# An antibody against a helical face of a Micromonosporaceae protein

Let's begin with the surface our antibody covers. It consists of two helical stretches, where alanines, leucines and a valine lie among charged and polar side chains, with loops along the edge. It belongs to a putative membrane protein from Micromonosporaceae.

Here is the target: MTFASSVELLVRQISHWTPARWRGHADAVRALVQVLADAGADAEGLPRRGVPTLPDTALADQVRVLAADLMAAHPPPDVLERVEADVTALRHALRDS

And here is our starting antibody Fv: VH: EVQLVESGGGLVQPGGSLRLSCAASGFDFRLSFIHWVRQAPGKGLEWVGLIFPLLGIAIYDPKFQDRATISADNSKNTAYLQMNSLRAEDTAVYYCARRKKDGLDYWGQGTLVTVSS VL: DIQMTQSPSSLSASVGDRVTITCRASRDIYDYLNWYQQKPGKAPKVLIYYADDLYEGVPSRFSGSGSGTDYTLTISSLQPEDFATYYCLQYTNFLLTFGQGTKVEIK

A model of the two together, with the target as the first chain:
Amino acid sequence: MTFASSVELLVRQISHWTPARWRGHADAVRALVQVLADAGADAEGLPRRGVPTLPDTALADQVRVLAADLMAAHPPPDVLERVEADVTALRHALRDS
Amino acid sequence: EVQLVESGGGLVQPGGSLRLSCAASGFDFRLSFIHWVRQAPGKGLEWVGLIFPLLGIAIYDPKFQDRATISADNSKNTAYLQMNSLRAEDTAVYYCARRKKDGLDYWGQGTLVTVSS
Amino acid sequence: DIQMTQSPSSLSASVGDRVTITCRASRDIYDYLNWYQQKPGKAPKVLIYYADDLYEGVPSRFSGSGSGTDYTLTISSLQPEDFATYYCLQYTNFLLTFGQGTKVEIK
């Protein structure tokens, strides 16, 4: 499965969450947001920085934007594979929870 | 029942290292955030950092960034804190705590690290 | 980086007194604030989460209030077992910050 496809599946999954579901799992999604931001910064030769906290309702869009930025930075293939595995791991863990 | 048990404390010399363990049980370790908090004798609580075991991402208070490493072994439901270049001011009780959605709800009993010559 | 200023640093009060402890954040923390009680030799114990929600099993004499940057823990009628040090914690993001603590002594 491609990175873009894995991200799209995650975004669709969390875009339909109720406020209660977000309260239980928002931090896990924020951890992925930070993984994406770090990988993007590394690919552009920029320092890693903490991602600003956005409301739960913005997290799906934040994932989408950071994933797109990462792809546009043309990261090494092994980096993209590793981040794709993280997206897949989170998607499965959240569904089973 | 939720349990967190710290271990690995003891006496170390200045310039040495510590490696502490936090054994977790009674909850989904992979999907939980495990935090390290320390408290010097007679002093307040000081956040050191965290790990999210599922993704292996660790985040630190900037004052510890250069010499602390937090890691996890998901097969053992155990988080670790490694700190190098220890000084007397690193003498503290070190706690691990679980972050649930609303902050740090379960804490271990703590393990004492004494840094003295 | 969010700074937490807790006051007072210590206080003495009698059984039955109303006790008020405050924490001020350097920026809005959106009610992501907990209060903890710590007795000597013990790990901290959560009293209040999300600014004003009482944790299960905590006596109702404890209450939290505030918003934005200013938050308050109130003990409506101080009991002998409430001798402890109290801490606030902000968890707005992944960089957590404790207040400096307030030691409450029973006269």

Every structure and outcome we discuss is a computational prediction, untested by experiment. Antibody residues carry HC for the heavy chain or LC for the light chain, numbered sequentially along each, and residues without a prefix belong to the target. We compare each variant with its parent, the best design up to that point.

## The helical face

Our first variant combines HC L31A and HC F33L in CDR-H1 with HC F52W and HC L55F in CDR-H2. In the parent, HC L31 touches A93, HC F33 covers D27, A28 and A31, HC F52 rests on A28 and A31, and HC L55 meets A31, L32 and D86.

Predicted binding is far weaker. The variant cannot be placed reliably on the target, so we have no new contacts to read. Shrinking two side chains while enlarging two others may spoil the fit.

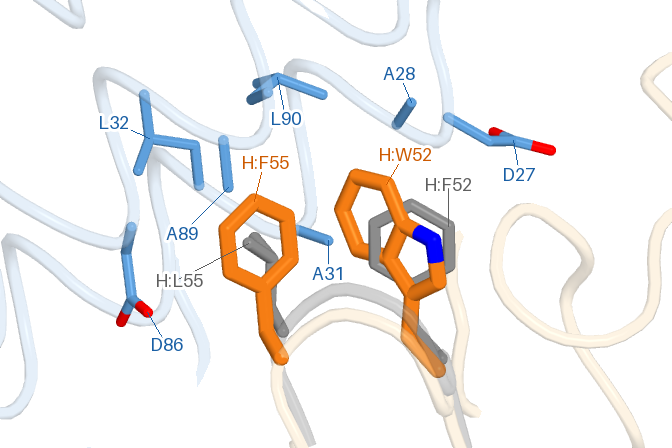
HC L55F and HC F52W are laid onto the parent's pose near A28, A31, L32 and D86, with old side chains gray, new ones orange and target residues blue. Each close-up shows one of several predicted models, with close polar atoms joined by dashes; a bond that most other predictions lack is treated as absent in the text.

Now take a single edit in CDR-L3, LC F94H, where the phenylalanine lies against D27, R30 and A31. This variant ranks far worse, and its position is uncertain. Histidine is smaller and more polar, so it probably makes a poorer cover for the alanine and the hydrocarbon part of the arginine.

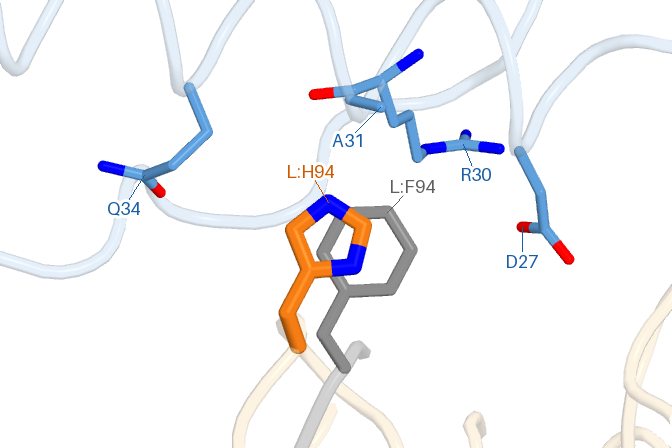
LC F94H is shown with D27, R30, A31 and Q34.

In CDR-H2 we pair HC L54D with HC I57L. The old leucine sits on A89, L90 and A93, and the isoleucine on Q34 and V35. Predicted affinity is much lower, with no dependable structure for the complex. Burying a carboxylate against nonpolar residues would be costly, although this pair does not isolate that effect.

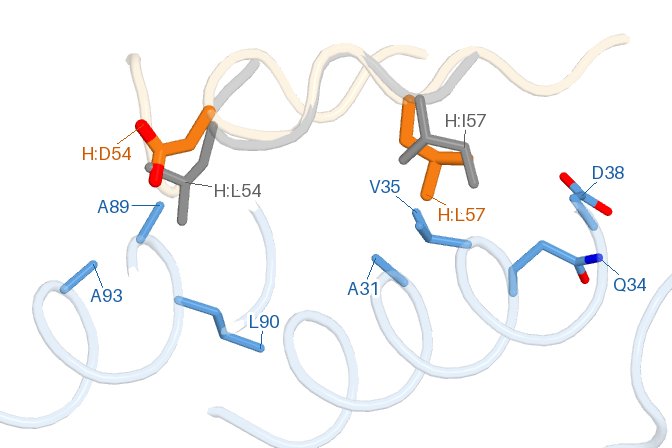
HC I57L and HC L54D are laid onto the parent's pose beside Q34, V35, A89, L90 and A93.

## CDR-H3 and the loop around R23

At the edge of the site we try HC K101N. The lysine lies against R23, which brings two positive charges together. The variant is predicted to bind better and becomes the parent.

The asparagine only grazes R23, G24 and D27. Meanwhile, HC L55 loses contact with A31 and L32, and HC I57 with Q34. With so little new packing, relief of charge repulsion is the likely explanation.

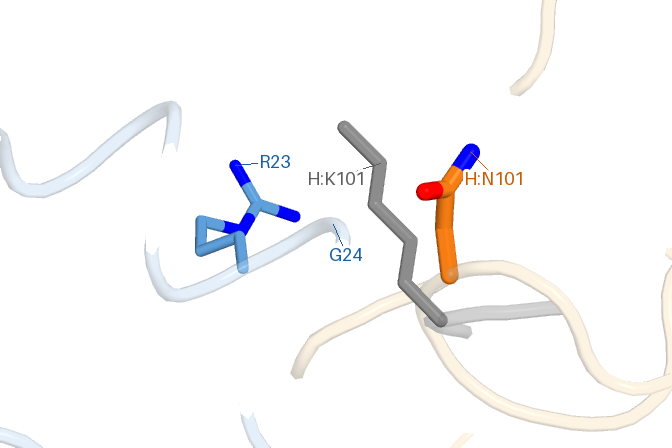
HC K101N is shown beside R23 and G24.

## The surface around A31

Next come HC F52I and LC F94Y. Both phenylalanines touch A31, with the heavy-chain ring also reaching A28 and the light-chain ring R30. The pair ranks far worse and gives no trustworthy pose. Losing one flat ring, adding a hydroxyl to the other, or both could be responsible.

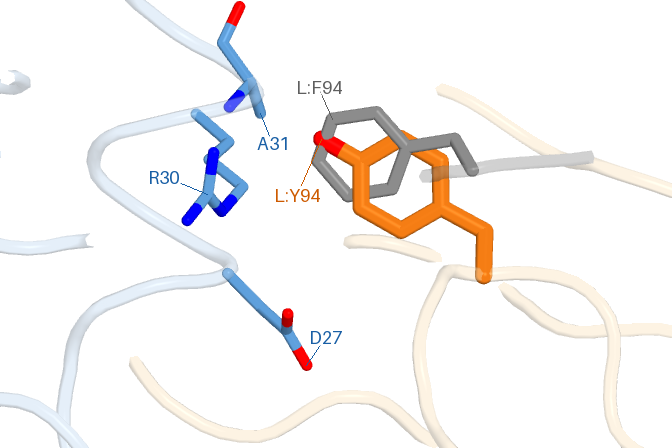
LC F94Y appears with D27, R30 and A31.

What about LC F94I alone, replacing the ring on R30 and A31 with a branched hydrocarbon? Predicted binding is weaker. The isoleucine touches Q34 instead, HC F33 leaves A28, and HC D102 loses its salt bridge to R23. Together with the histidine result, this suggests that both shape and nonpolar character matter here.

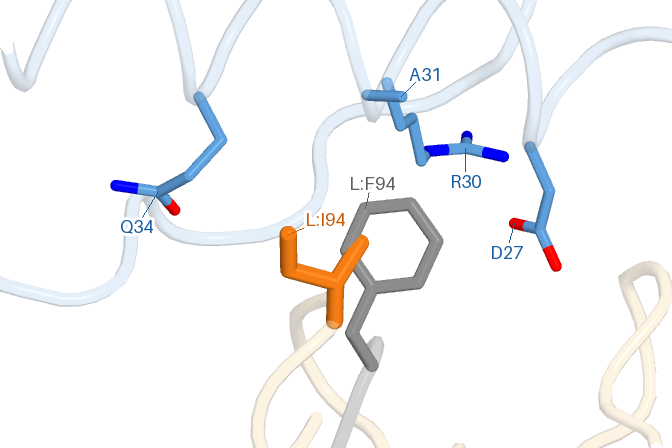
LC F94I is shown among D27, R30, A31 and Q34.

We can put a similar question to the ring on A28 and A31, using HC F52V. This variant is predicted to bind far worse.

Valine scarcely reaches A31, and the antibody shifts. HC L55 moves from D86 to L90, HC I57 picks up D86, and HC I59 meets Q34, while HC L31 loses A93 and HC L54 loses L90. Alanines project very little, so the antibody may need a large side chain here to fill the space and hold its position.

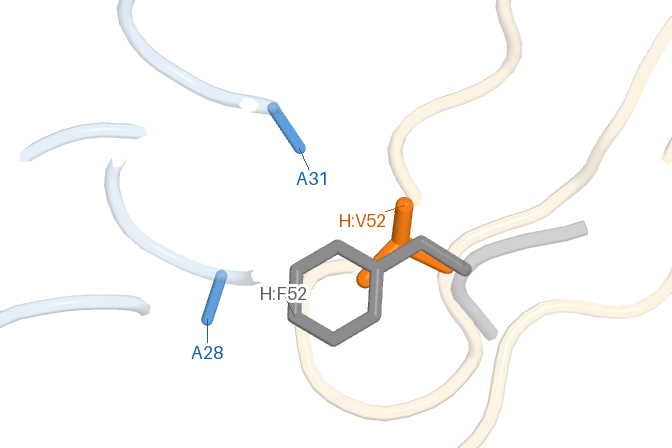
HC F52V is shown opposite A28 and A31.

Now we combine HC F52L, HC L54M, HC I57F and LC Y50L. The old heavy-chain residues touch A28 and A31, L90 and A93, and V35, respectively, while the CDR-L2 tyrosine has no persistent contact. Predicted affinity is lower.

HC L52 retains only A28, HC M54 trades L90 for A89, and LC L50 remains unengaged. HC F57 spreads across A31, Q34 and V35, but that wider coverage apparently does not offset the other changes.

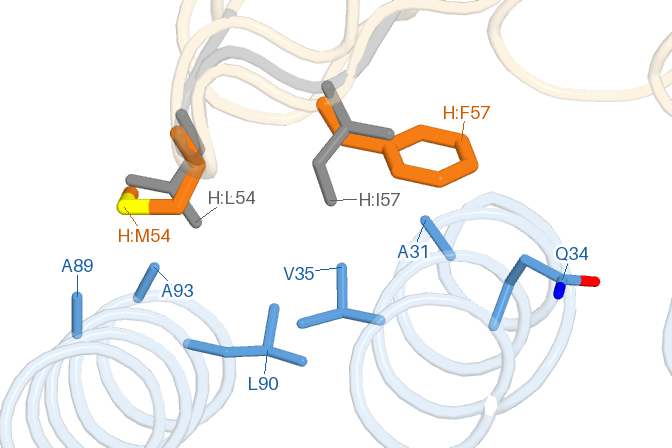
HC L54M and HC I57F appear with A31, Q34, V35, A89, L90 and A93.

## The charged margins at R23 and D86

Back in CDR-H3, we make HC K100L and HC N101D. The lysine only brushes G24, and the asparagine is loosely associated with R23, G24 and D27. Predicted binding is stronger, so both edits go forward.

HC L100 now rests against G24. HC D101 lies along R23, forms a salt bridge with it, and hydrogen-bonds to the G24 backbone. Position 101 has gone from positive to neutral to negative beside an arginine, which makes charge complementarity an attractive explanation, though the leucine may contribute.

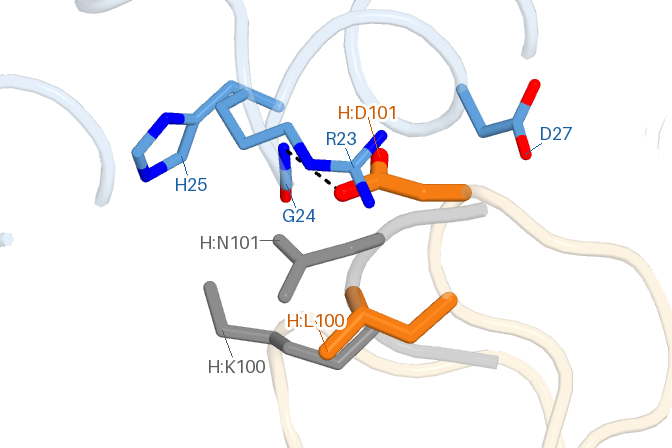
HC N101D and HC K100L are shown with R23, G24, H25 and D27.

Consider HC L55N with HC D101S, replacing the leucine against D86 and the aspartate that engages R23 and G24. The variant ranks far worse, and its placement is unresolved. Serine cannot form the salt bridge and asparagine offers less nonpolar surface, so both margins may suffer.

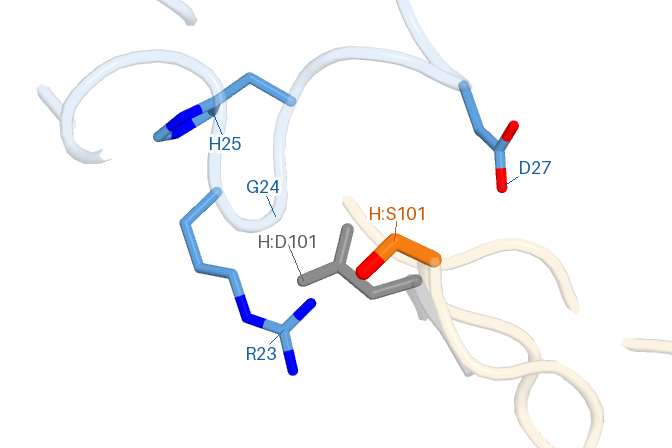
HC D101S is laid onto the parent's pose near R23, G24, H25 and D27.

Another pair, HC F52L and HC L55E, changes the ring on A28 and A31 and that same leucine beside D86. Predicted affinity is far lower. Without a reliable pose we can only infer why, but glutamate could repel D86 while the smaller residue at HC 52 covers the alanines less well.

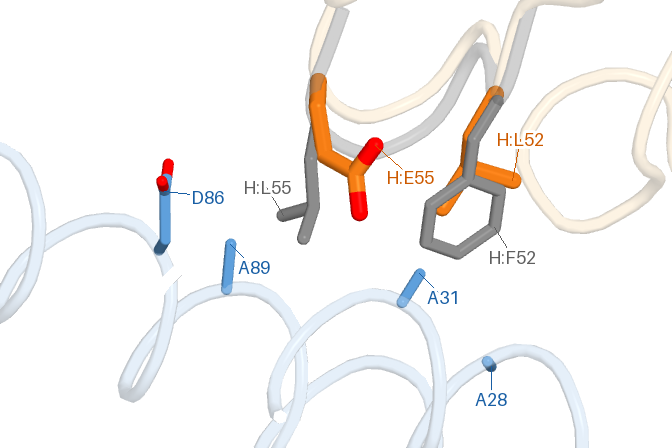
HC L55E and HC F52L are laid onto the parent's pose by A28, A31, D86 and A89.

## From V35 to the loop at T53

Here HC I57L returns, this time with HC D102S. The isoleucine touches V35, and the aspartate forms a salt bridge with R23. This variant ranks better and takes over as parent.

HC L57 spans A31, Q34 and V35, while HC S102 makes no lasting contact. HC L55 regains A31 and L32, HC L54 exchanges A93 for A89, and HC F33 loses A28. Leucine branches farther from the backbone than isoleucine, which may help CDR-H2 settle, but we cannot separate the two edits. The result also points toward HC L54D as the problem in the earlier pairing.

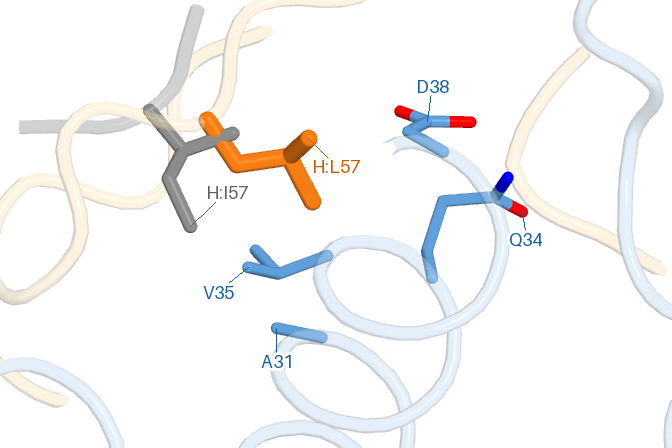
HC I57L is shown with A31, Q34, V35 and D38.

On the light chain we try LC Y32F and LC T92Y. The CDR-L1 tyrosine touches T53, and the CDR-L3 threonine makes a backbone hydrogen bond to it. Predicted binding is essentially unchanged, so we keep the parent.

Both interactions survive, LC Y92 adds packing against P52 and T53, and HC L54 recovers A93. The contacts do not explain why these additions bring no benefit.

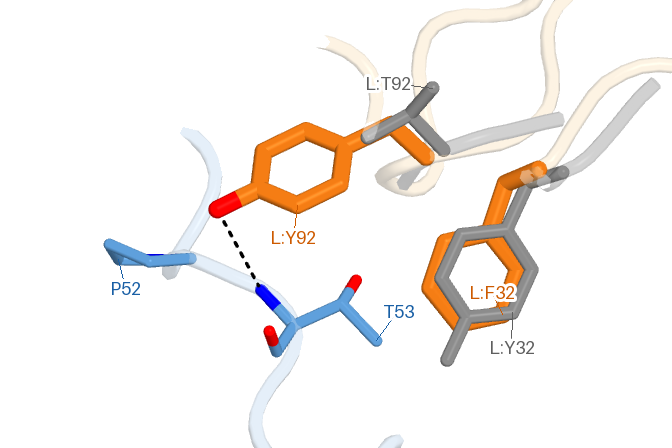
LC T92Y and LC Y32F appear beside P52 and T53.

## D27 and its neighbors

Now HC F52N and LC F94Y change the rings that share A31 and reach A28 and R30, respectively. The variant is predicted to bind worse.

HC N52 keeps only A31. LC Y94 touches R30 and Q34 and hydrogen-bonds to the backbone of R30 and A31. Elsewhere HC L31 gains A28 and HC L54 gains A93, but HC D101 approaches the negative D27. Lost ring packing and charge repulsion may outweigh the new hydrogen bonds.

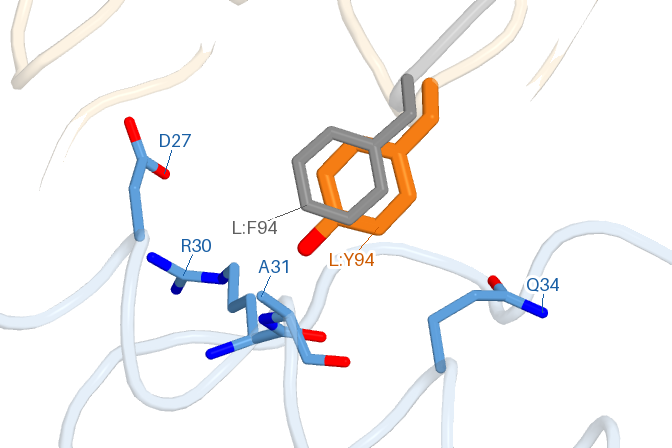
LC F94Y is shown with D27, R30, A31 and Q34.

Take HC F52L, HC R99S, HC D101S and LC T92W together. In the parent, the phenylalanine covers A28 and A31, the arginine forms a salt bridge with D27, the aspartate contacts R23 and G24, and the threonine has its backbone bond to T53.

Predicted binding is much weaker, and no clear pose emerges. Removing two charged partners from CDR-H3 is a plausible cause, though either of the other edits could add to it.

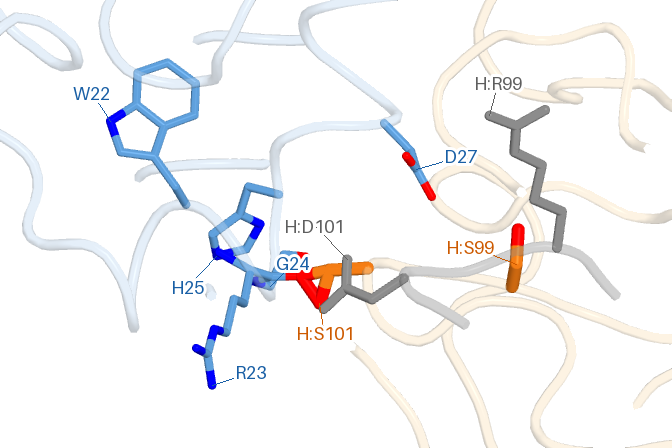
HC D101S and HC R99S appear with W22, R23, G24, H25 and D27.

Then we have HC F33L, HC L100K, LC Y32S and LC T92I. The phenylalanine touches D27 and A31, the leucine touches G24, and both light-chain residues engage T53. Predicted affinity is higher, and all four edits enter the parent.

HC L33 keeps only D27, the restored HC K100 just skims D27, and LC S32 has no stable contact. LC I92 preserves the backbone bond to T53. Elsewhere, HC L55 loses A31, and HC D101 no longer lies against R23. These changes are mostly losses, so the contacts leave the improvement unexplained.

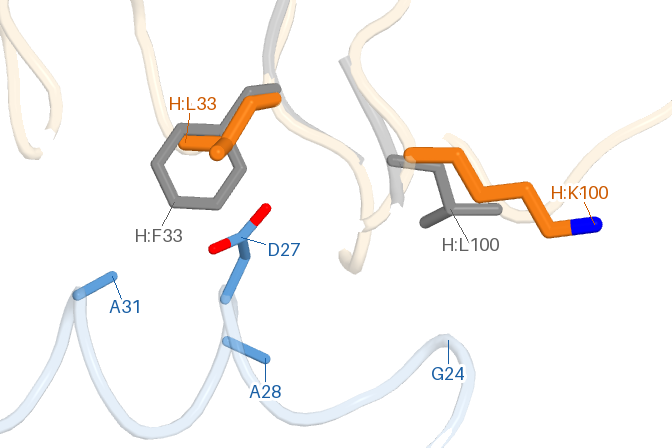
HC F33L and HC L100K are shown with G24, D27, A28 and A31.

We turn to HC F52Y, HC L54Y, HC K100N and HC D101R. The phenylalanine rests on A28 and A31, and the leucine on A89, L90 and A93. The lysine grazes D27, while the aspartate sits near D27 and bonds to the G24 backbone.

The variant ranks far worse, with its position on the target uncertain. The tyrosines may crowd the helices, and arginine may revive the repulsion with R23.

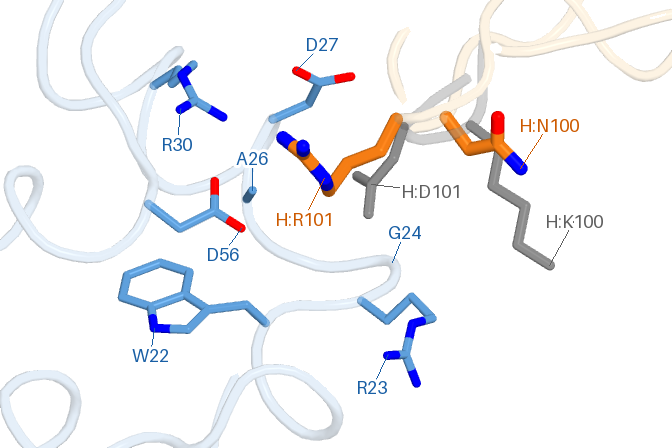
HC D101R and HC K100N are laid onto the parent's pose near R23, G24, D27 and R30.

## The whole interface

The best design overall carries HC F33L, HC I57L, HC K101D, HC D102S, LC Y32S and LC T92I, with HC 100 back at its original lysine. It is predicted to bind far better than the start, and its interface is modelled with confidence.

Its sequence is: VH: EVQLVESGGGLVQPGGSLRLSCAASGFDFRLSLIHWVRQAPGKGLEWVGLIFPLLGLAIYDPKFQDRATISADNSKNTAYLQMNSLRAEDTAVYYCARRKDSGLDYWGQGTLVTVSS VL: DIQMTQSPSSLSASVGDRVTITCRASRDIYDSLNWYQQKPGKAPKVLIYYADDLYEGVPSRFSGSGSGTDYTLTISSLQPEDFATYYCLQYINFLLTFGQGTKVEIK

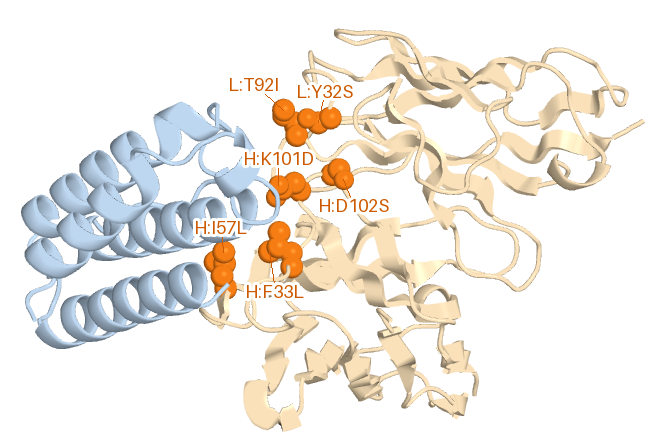
The final complex shows the target in pale blue and the antibody in pale orange, with side chains that differ from the start as orange spheres.

So what does this target want? At the center, the predictions favor phenylalanine at HC 52, over A28 and A31, and at LC 94, over R30 and A31. Every variant that replaces either ranks worse, and single edits support both choices. Around them, the favored design uses leucines: HC 31 on A93, HC 33 on D27, HC 54 on A89, L90 and A93, HC 55 on L32, V35 and D86, and HC 57 on A31, Q34 and V35.

At the polar edge, the predictions favor keeping HC R99 paired with D27 and placing aspartate at HC 101, where it bonds to the G24 backbone. LC 92 looks more permissive, since its backbone bond to T53 persists with threonine, tyrosine or isoleucine.

They argue most directly against shrinking the two central rings or placing a positive charge at HC 101. More tentatively, because the evidence comes from combined edits, they advise keeping acidic and polar side chains out of HC 54 and HC 55.